Tuning a minibinder against a bacterial short-chain dehydrogenase

The target is a bacterial short-chain dehydrogenase, possibly just one domain of it: MSLLKDKVAIVTGGNGGIGLGIAEGLADQGATIIIAARNEEKNKDAIKKNKFSSKDSETFKLDVNDQDSINNLMKFTTEKYGKIDILVNNAGISRRSDEPIYYLEMTGMML

The starting design is a minibinder of 81 residues: MKRFEINIKNTGVRIVIYEDDDEITVNVYYPNGSVEEHVFDKSDLDSFDPPVIVFEIDPDGYPSDDPDFGDPTIQFNLKDE

Computed backbone of the complex, before any changes:
């Protein structure tokens, strides 16, 4: 039995690296995954190659520097799925530089 | 008690979440052998709307060659419908 069945997870930066690994781990537990990142072709490739267990998984072209993009992601998710259960903040700037780290809260606000 | 496990593929990182009557415990197991434990008291969470737990994945606990890698955070909304 999938313990995250019926749960909806947004994974920012989920089209590669550790973000994709987290998305796959959540999907293995039955979660529906929204891959939210800037490169929509890579987002679609991530869903296609990985055959996530939920067929309702989607992509979203997200720019974490753009509050309207963030608001649209939250609106898209709540309109399509009715909720957001899990949020993975992985899109951002490397810790190995002085650049800002961007992340979202469940309300869709940038911190 | 609810228990589930998330394997972050290609990293060796494993997240195990336990819930009992009073607490939610998140254990993060790293391939270097270290373990991080995060304990959330449910009485503290009742004051938040939505009741959310938040924890980070420590990049020092697994190897990464990605120079754009940040500290992923994971938030769980605990409100059941």
């Amino acid at each position: 039995m999938s313990l995250l069945k019926d749960k909806v997870a947004i994974v920012t930066g989920g089209n590669g690296g550790i973000g994709l690994g987290i998305a796959e781990g959540l999907a293995d537990q039955g979660a529906t995954i929204i891959i939210a990142a800037r490169n929509e072709e890579k987002n679609k490739d991530a869903i296609k190659k990985n055959k996530f267990s939920s067929k309702d998984s989607e992509t979203f072209k997200l720019d974490v520097n753009d509050q309207d993009s963030i608001n649209n992601l939250m609106k898209f998710t709540t309109e399509k799925y009715g909720k957001i259960d899990i949020l993975v903040n992985n899109a951002g700037i490397s810790r190995r530089s002085d650049e800002p780290i961007y992340y979202l809260e469940m309300t869709g606000m940038m911190l | 008690m609810k228990r589930f496990e998330i394997n972050i593929k290609n990293t060796g990182v494993r997240i195990v979440i336990y819930e009992d009557d009073d607490e939610i415990t998140v254990n993060v197991y790293y391939p270097n052998g270290s373990v991080e434990e995060h304990v959330f008291d449910k009485s503290d969470l009742d004051s938040f709307d939505p009741p959310v737990i938040v924890f980070e994945i420590d990049p020092d606990g697994y190897p990464s060659d990605d120079p754009d890698f940040g500290d992923p955070t994971i938030q769980f909304n605990l409100k059941d419908e």

The site has two main parts. A target strand, I86 to N89, pairs backbone to backbone with strand 6 of the binder, where T73, Q75 and N77 hydrogen-bond to target N89, L87 and the adjoining D85. Nearby, a target helix offers I18, G21, I22, G25 and L26, a largely nonpolar face covered by the binder's strand 1 and loops. All structures and binding effects here come from computation, and none has been measured. Substitutions always refer to the binder, and each design is built on the running best and compared with it.

The first design, R3Q/D68L/Q75N, is a far poorer predicted binder than the start. Binder R3 and D68 only graze the target, whereas Q75 lies against target L87 and hydrogen-bonds to the backbone of L104 and M106. Asparagine is one carbon shorter and may not reach as far, but with three substitutions and no reliable model of the complex, the cause stays open.

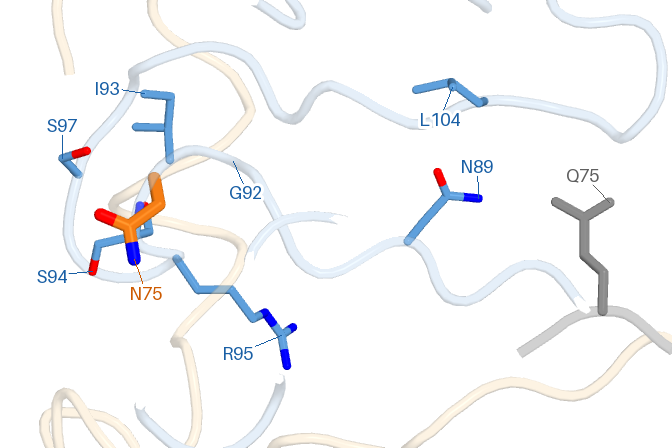
Q75N overlaid on the earlier pose near target N89 and L104, with the old side chain gray, the new one orange and target residues blue. Only one of the repeated predictions is pictured each time, with dashes for its possible hydrogen bonds; the discussion ignores those that don't recur across predictions.

Q75W scores about level with the start, which remains the running best. Tryptophan keeps the backbone bond and packing with target L87, and trades the bonds to L104 and M106 for contact with Y103. Binder G70 also gains a backbone bond to target I93, so gains may simply offset losses.

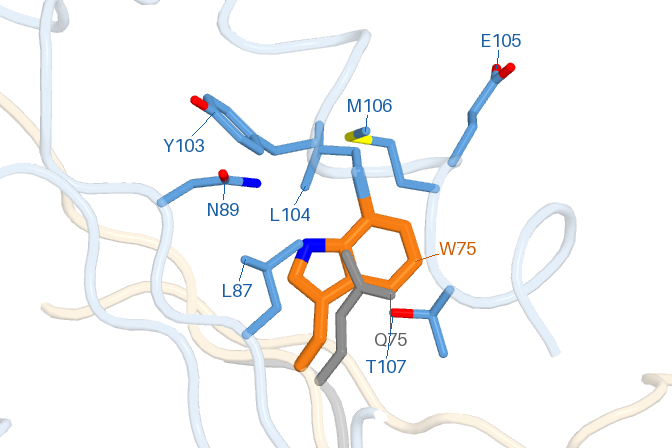
Q75W beside target L87, Y103, L104 and M106.

P72Y/F76E is predicted to weaken binding greatly, and no dependable complex emerges. Binder P72, just before strand 6, rests on target I18 and N90, while F76 covers target I86. Putting a charge against isoleucine is probably costly, and tyrosine may crowd the proline's space, though the two effects cannot be separated.

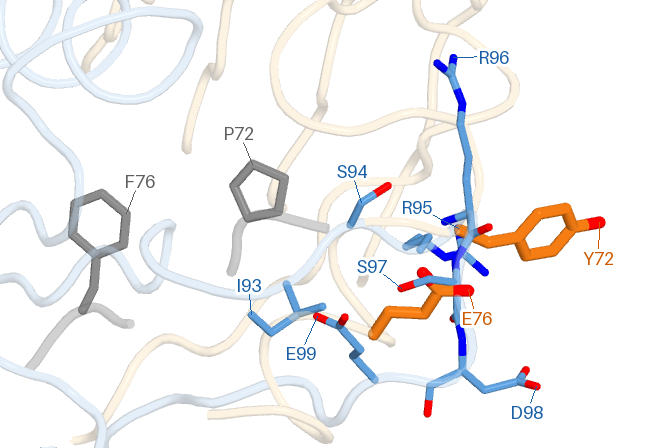
P72Y/F76E overlaid on the earlier pose, with target I93 to E99.

P67A/I74F scores far below the running best. Binder P67 is a loop residue with no lasting target contact, while I74, in strand 6, sits against target V88. The variant cannot be placed with confidence, perhaps because the ring is too large for that spot, or because losing proline loosens the loop.

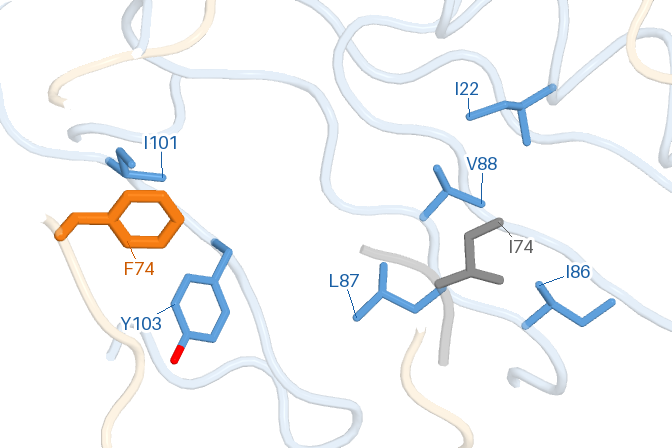
I74F overlaid on the earlier pose, near target I22, I86 and V88.

K9Y/I57W is a much poorer predicted binder, with no trustworthy bound arrangement. In the loop after strand 1, binder K9 bonds to the backbone of target G21, leans on E24 and forms a salt bridge with D28, which neutral tyrosine cannot do. Binder I57 only brushes target I18, but a bulky tryptophan there could also interfere.

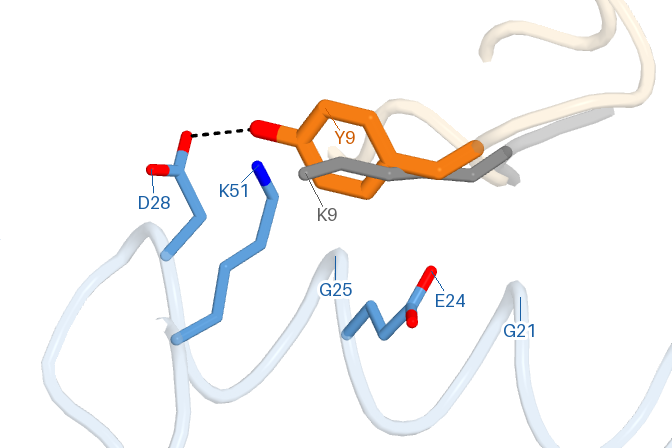
K9Y with target G21, E24 and D28.

Y62V/P72E is predicted to weaken binding sharply and leaves the binder's placement uncertain. Both original loop residues lie on target I18. Valine offers less surface and glutamate brings a charge, so together they plausibly spoil the nonpolar cover over that isoleucine.

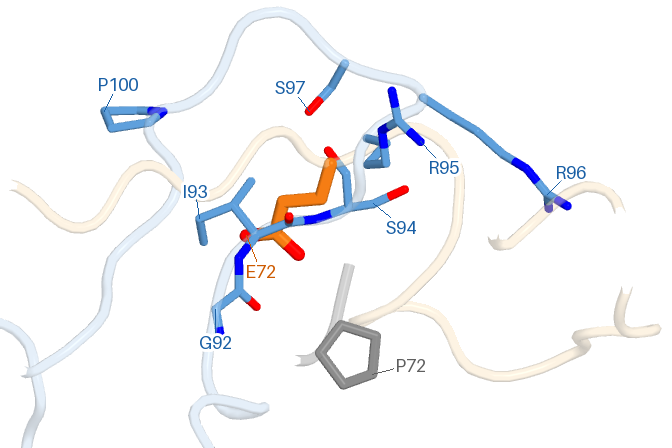
P72E overlaid on the earlier pose, near target G92 to S97.

Q75P scores far below the running best, again without a reliable complex. This time one substitution is responsible. Binder Q75 pairs with the backbone of target L87, and proline, which lacks an amide hydrogen and fits poorly within strands, probably disrupts that pairing.

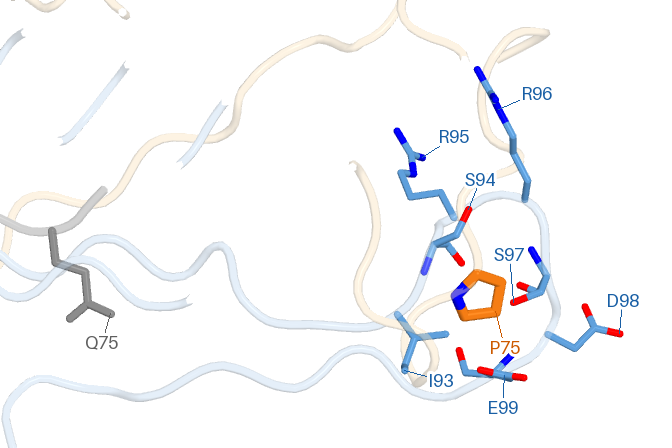
Q75P overlaid on the earlier pose, with target I93 to E99.

N7D/P72S/Q75N is a poorer predicted binder. Position 7 in strand 1 hardly meets the target either way. Binder S72 gains a hydrogen bond to target N90 but leaves I18. Binder N75 keeps its backbone bond to target L87 and meets Y103, yet loses the packing on L87 and the bonds to L104 and M106. The binder also shifts, and its E5 lets go of target Q29. Reduced packing may explain the decline.

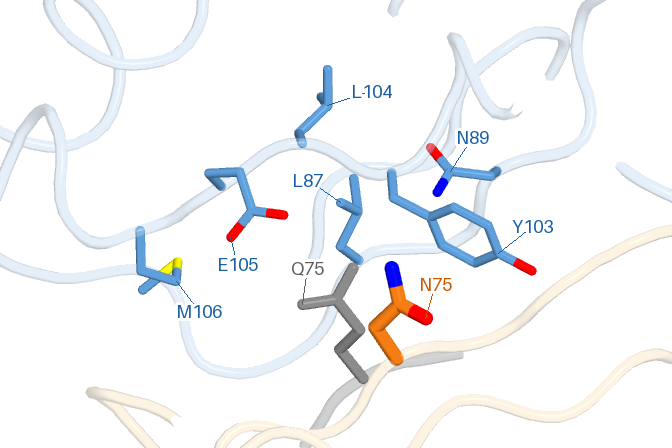
Q75N with target L87, Y103, L104 and M106.

D22E leaves predicted binding essentially unchanged. This binder loop position has no regular contact with the target before or after, and the charge stays the same.

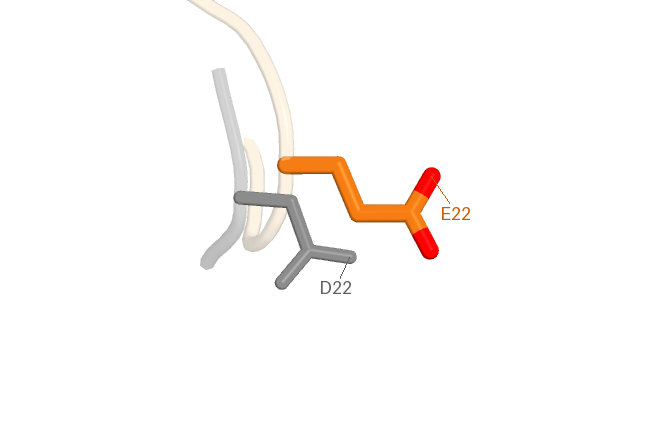
D22E, with no target residue close enough to be drawn.

F48Q/Q75Y scores above the start and becomes the running best. Binder Y75 holds the backbone bond and packing with target L87, while giving up the bonds to L104 and M106. Loop position 48 stays off the target. A ring may suit the leucine surface, or a polar residue may suit the loop, but the contacts do not settle which substitution helps.

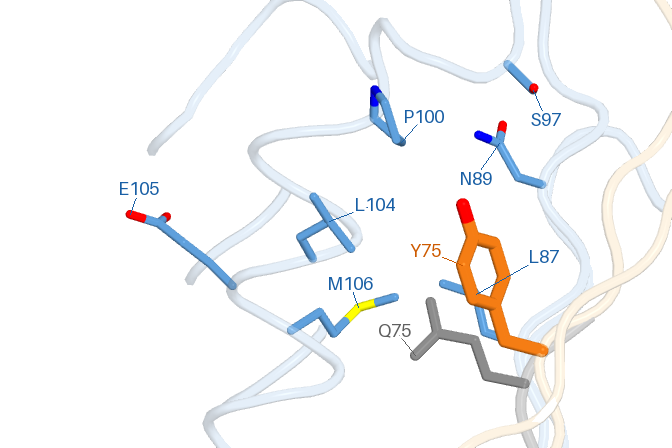
Q75Y among target L87, N89, E105 and M106.

E5Y scores about the same as the new running best and is not kept. Either residue in strand 1 makes a backbone hydrogen bond to target Q29, an interaction that needs no particular side chain.

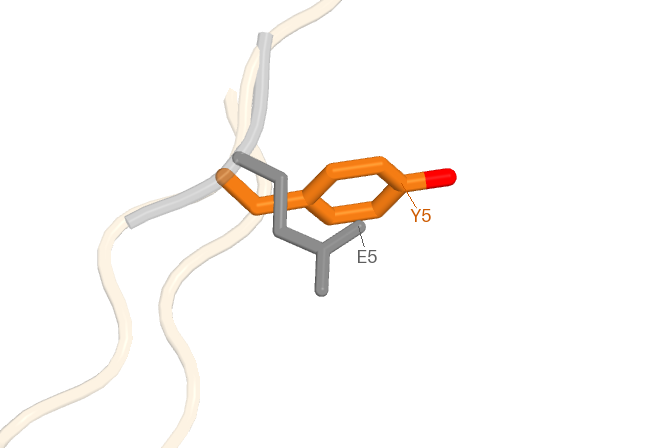
E5Y, with no target residue near enough to be shown.

K2E/I57R/D66E is predicted to weaken binding severely, and the complex cannot be modelled with confidence. Of these binder loop residues, K2 is off the target and D66 skims target G17, while I57 now rests on target I18. A charged arginine on that nonpolar patch is the likeliest problem, although it is not tested alone.

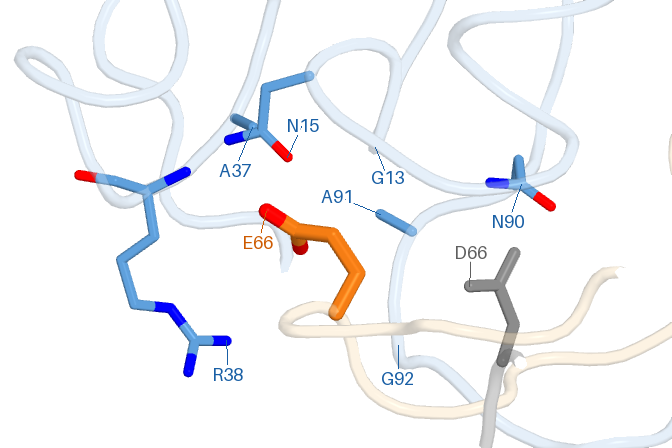
D66E overlaid on the earlier pose, near target N15, R38 and N90.

F4Y/T11H/D68G is a better predicted binder, and all three substitutions are carried forward. In strand 1, Y4 covers target L3 and L4, where the running best's phenylalanine reached only L4. Binder H11 settles on target G17 and I18, giving this loop position a contact that threonine lacked. Position 68 remains marginal.

The surroundings adjust too. Binder N10 gains a bond to the backbone of target G17, and binder I57 and P59 pick up target I22 and I18, respectively. Meanwhile binder K9, Y62 and I74 lose their respective packing on target E24, I18 and I22. A better fit around the helix is a reasonable reading, but the credit belongs to the set.

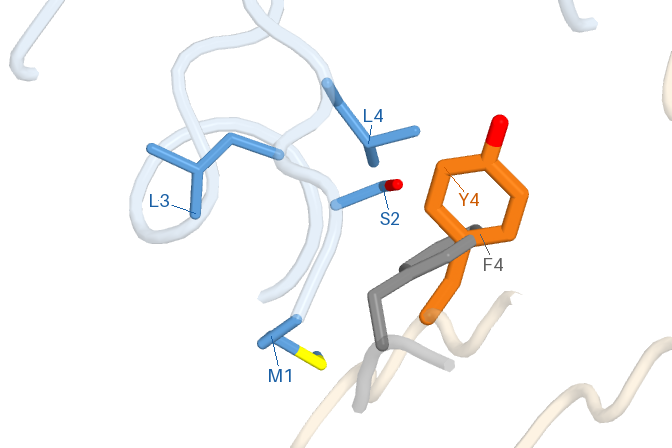
F4Y beside target M1, S2, L3 and L4.

N10S/D66P scores on a par with the running best, which stays in place. Serine drops the bond to target G17 and only brushes G21, and loop position 66 has no lasting contact either way. That hydrogen bond therefore looks dispensable.

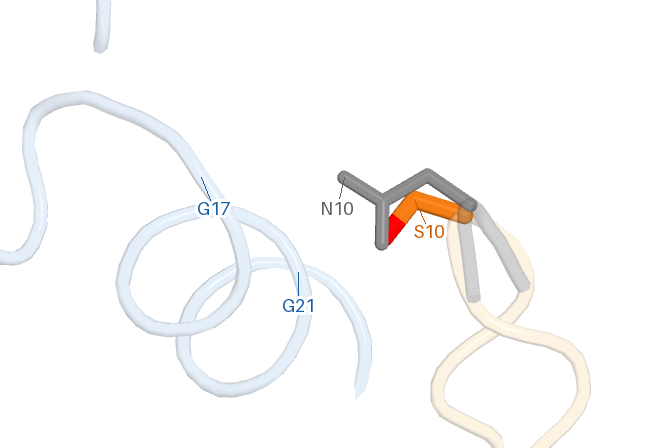
N10S with target G17 and G21.

I57T/D65L/Y75M is a far poorer predicted binder, with no dependable bound structure. Binder D65 is off the target, but I57 covers target I18 and I22, and binder Y75 lies on target L87. A smaller, polar threonine and a flexible methionine could undermine both halves of the site at once.

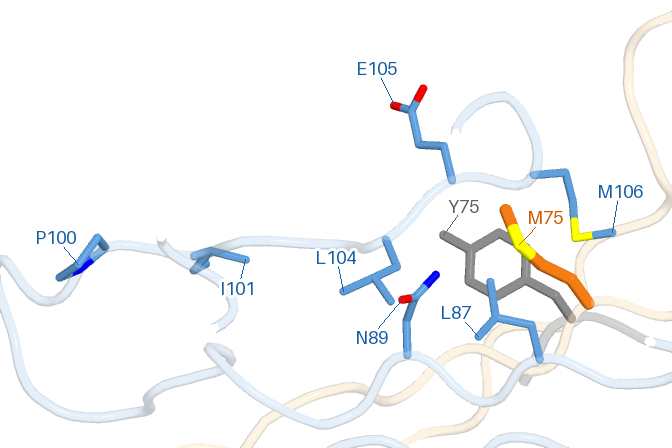
Y75M near target L87, N89 and E105.

Y75P/N77F scores far below the running best and gives no reliable placement. Binder Y75 and N77 pair with the backbone of target L87 and D85. Proline at 75 was already highly damaging by itself, so this result says little about phenylalanine at 77.

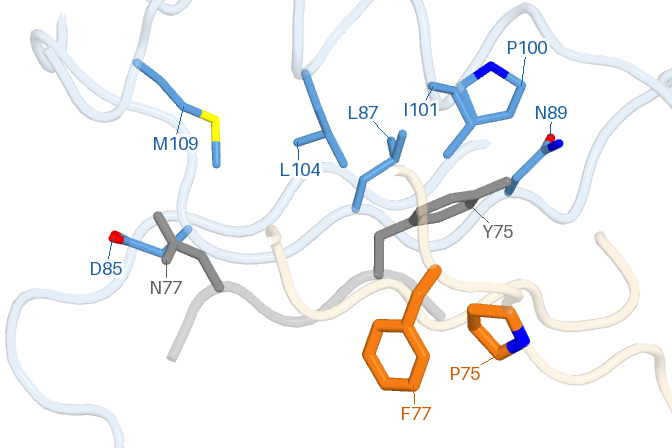
Y75P/N77F overlaid on the earlier pose, with target D85, L87 and M109.

N10K makes little difference to predicted binding and is not retained. Lysine exchanges the bond to target G17 for a salt bridge with E24, and binder I8 gains contact with target I18. This loop position seems to accept several polar side chains.

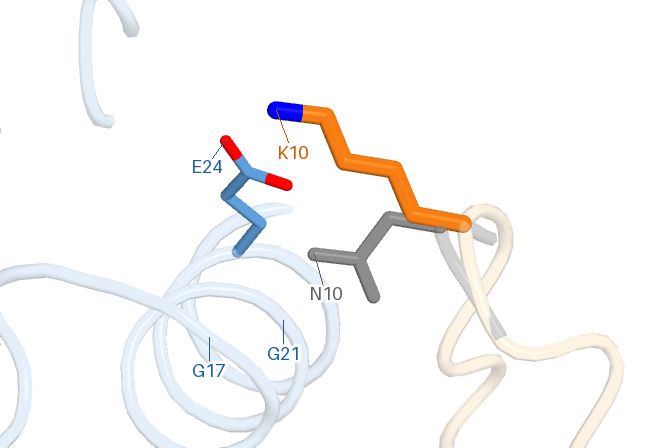
N10K with target G17, G21 and E24.

R3H is predicted to strengthen binding and joins the running best. Arginine at this strand 1 position has no persistent contact, whereas histidine lightly touches target L3, and binder E5 now lies against L3 as well. The strand may sit more snugly, though such small contact changes only partly explain the gain.

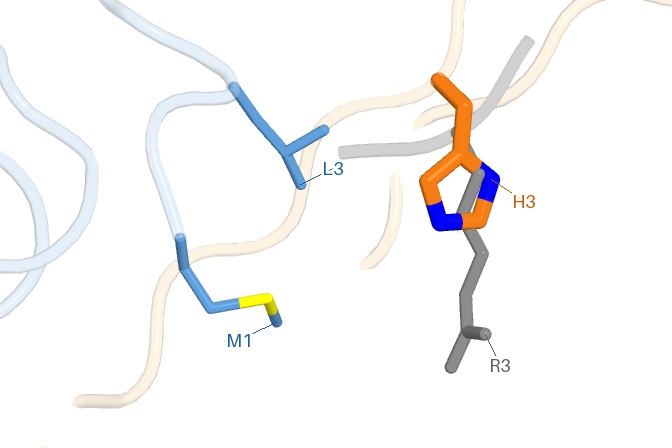
R3H beside target M1 and L3.

The best design overall carries R3H/F4Y/T11H/F48Q/D68G/Q75Y and scores far above the start, with a confidently modelled interface: MKHYEINIKNHGVRIVIYEDDDEITVNVYYPNGSVEEHVFDKSDLDSQDPPVIVFEIDPDGYPSDDPGFGDPTIYFNLKDE

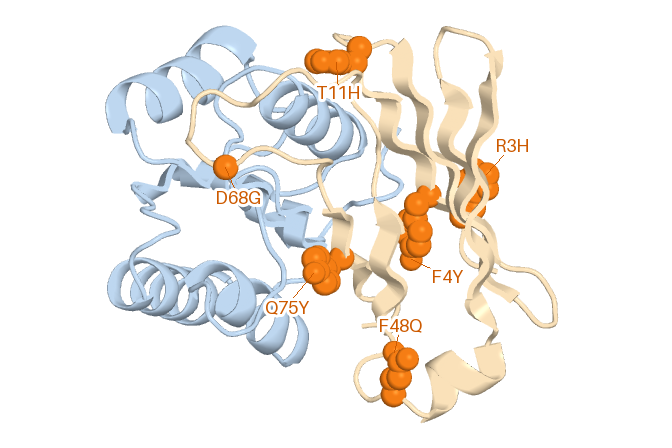
The final complex, with the target pale blue, the binder pale orange and side chains that differ from the start as orange spheres.

The predictions favor a binder that pairs an unbroken strand with the target's, through backbone bonds from binder positions 73, 75 and 77 to target N89, L87 and D85. Position 75 accepts glutamine or a large aromatic residue, and in the final model its tyrosine lies on target L87, E105 and M109 and hydrogen-bonds to E105. On either side, the nonpolar binder residues I74 and F76 cover target V88 and I86.

Over the target helix, they favor nonpolar cover from binder I6, I8, I57, P59 and P72, joined by H11, especially around target I18 and I22. Binder positions 3 to 5 meet target L3 and L4, with histidine preferred to arginine at 3, and binder K9 and E56 form salt bridges with target D28 and R95. The clearest thing to avoid is proline at 75. Charged or small polar residues at 57 and 72, a charge at 76, and extra bulk at 57, 72 or 74 also look unfavorable, though each was seen only alongside other substitutions.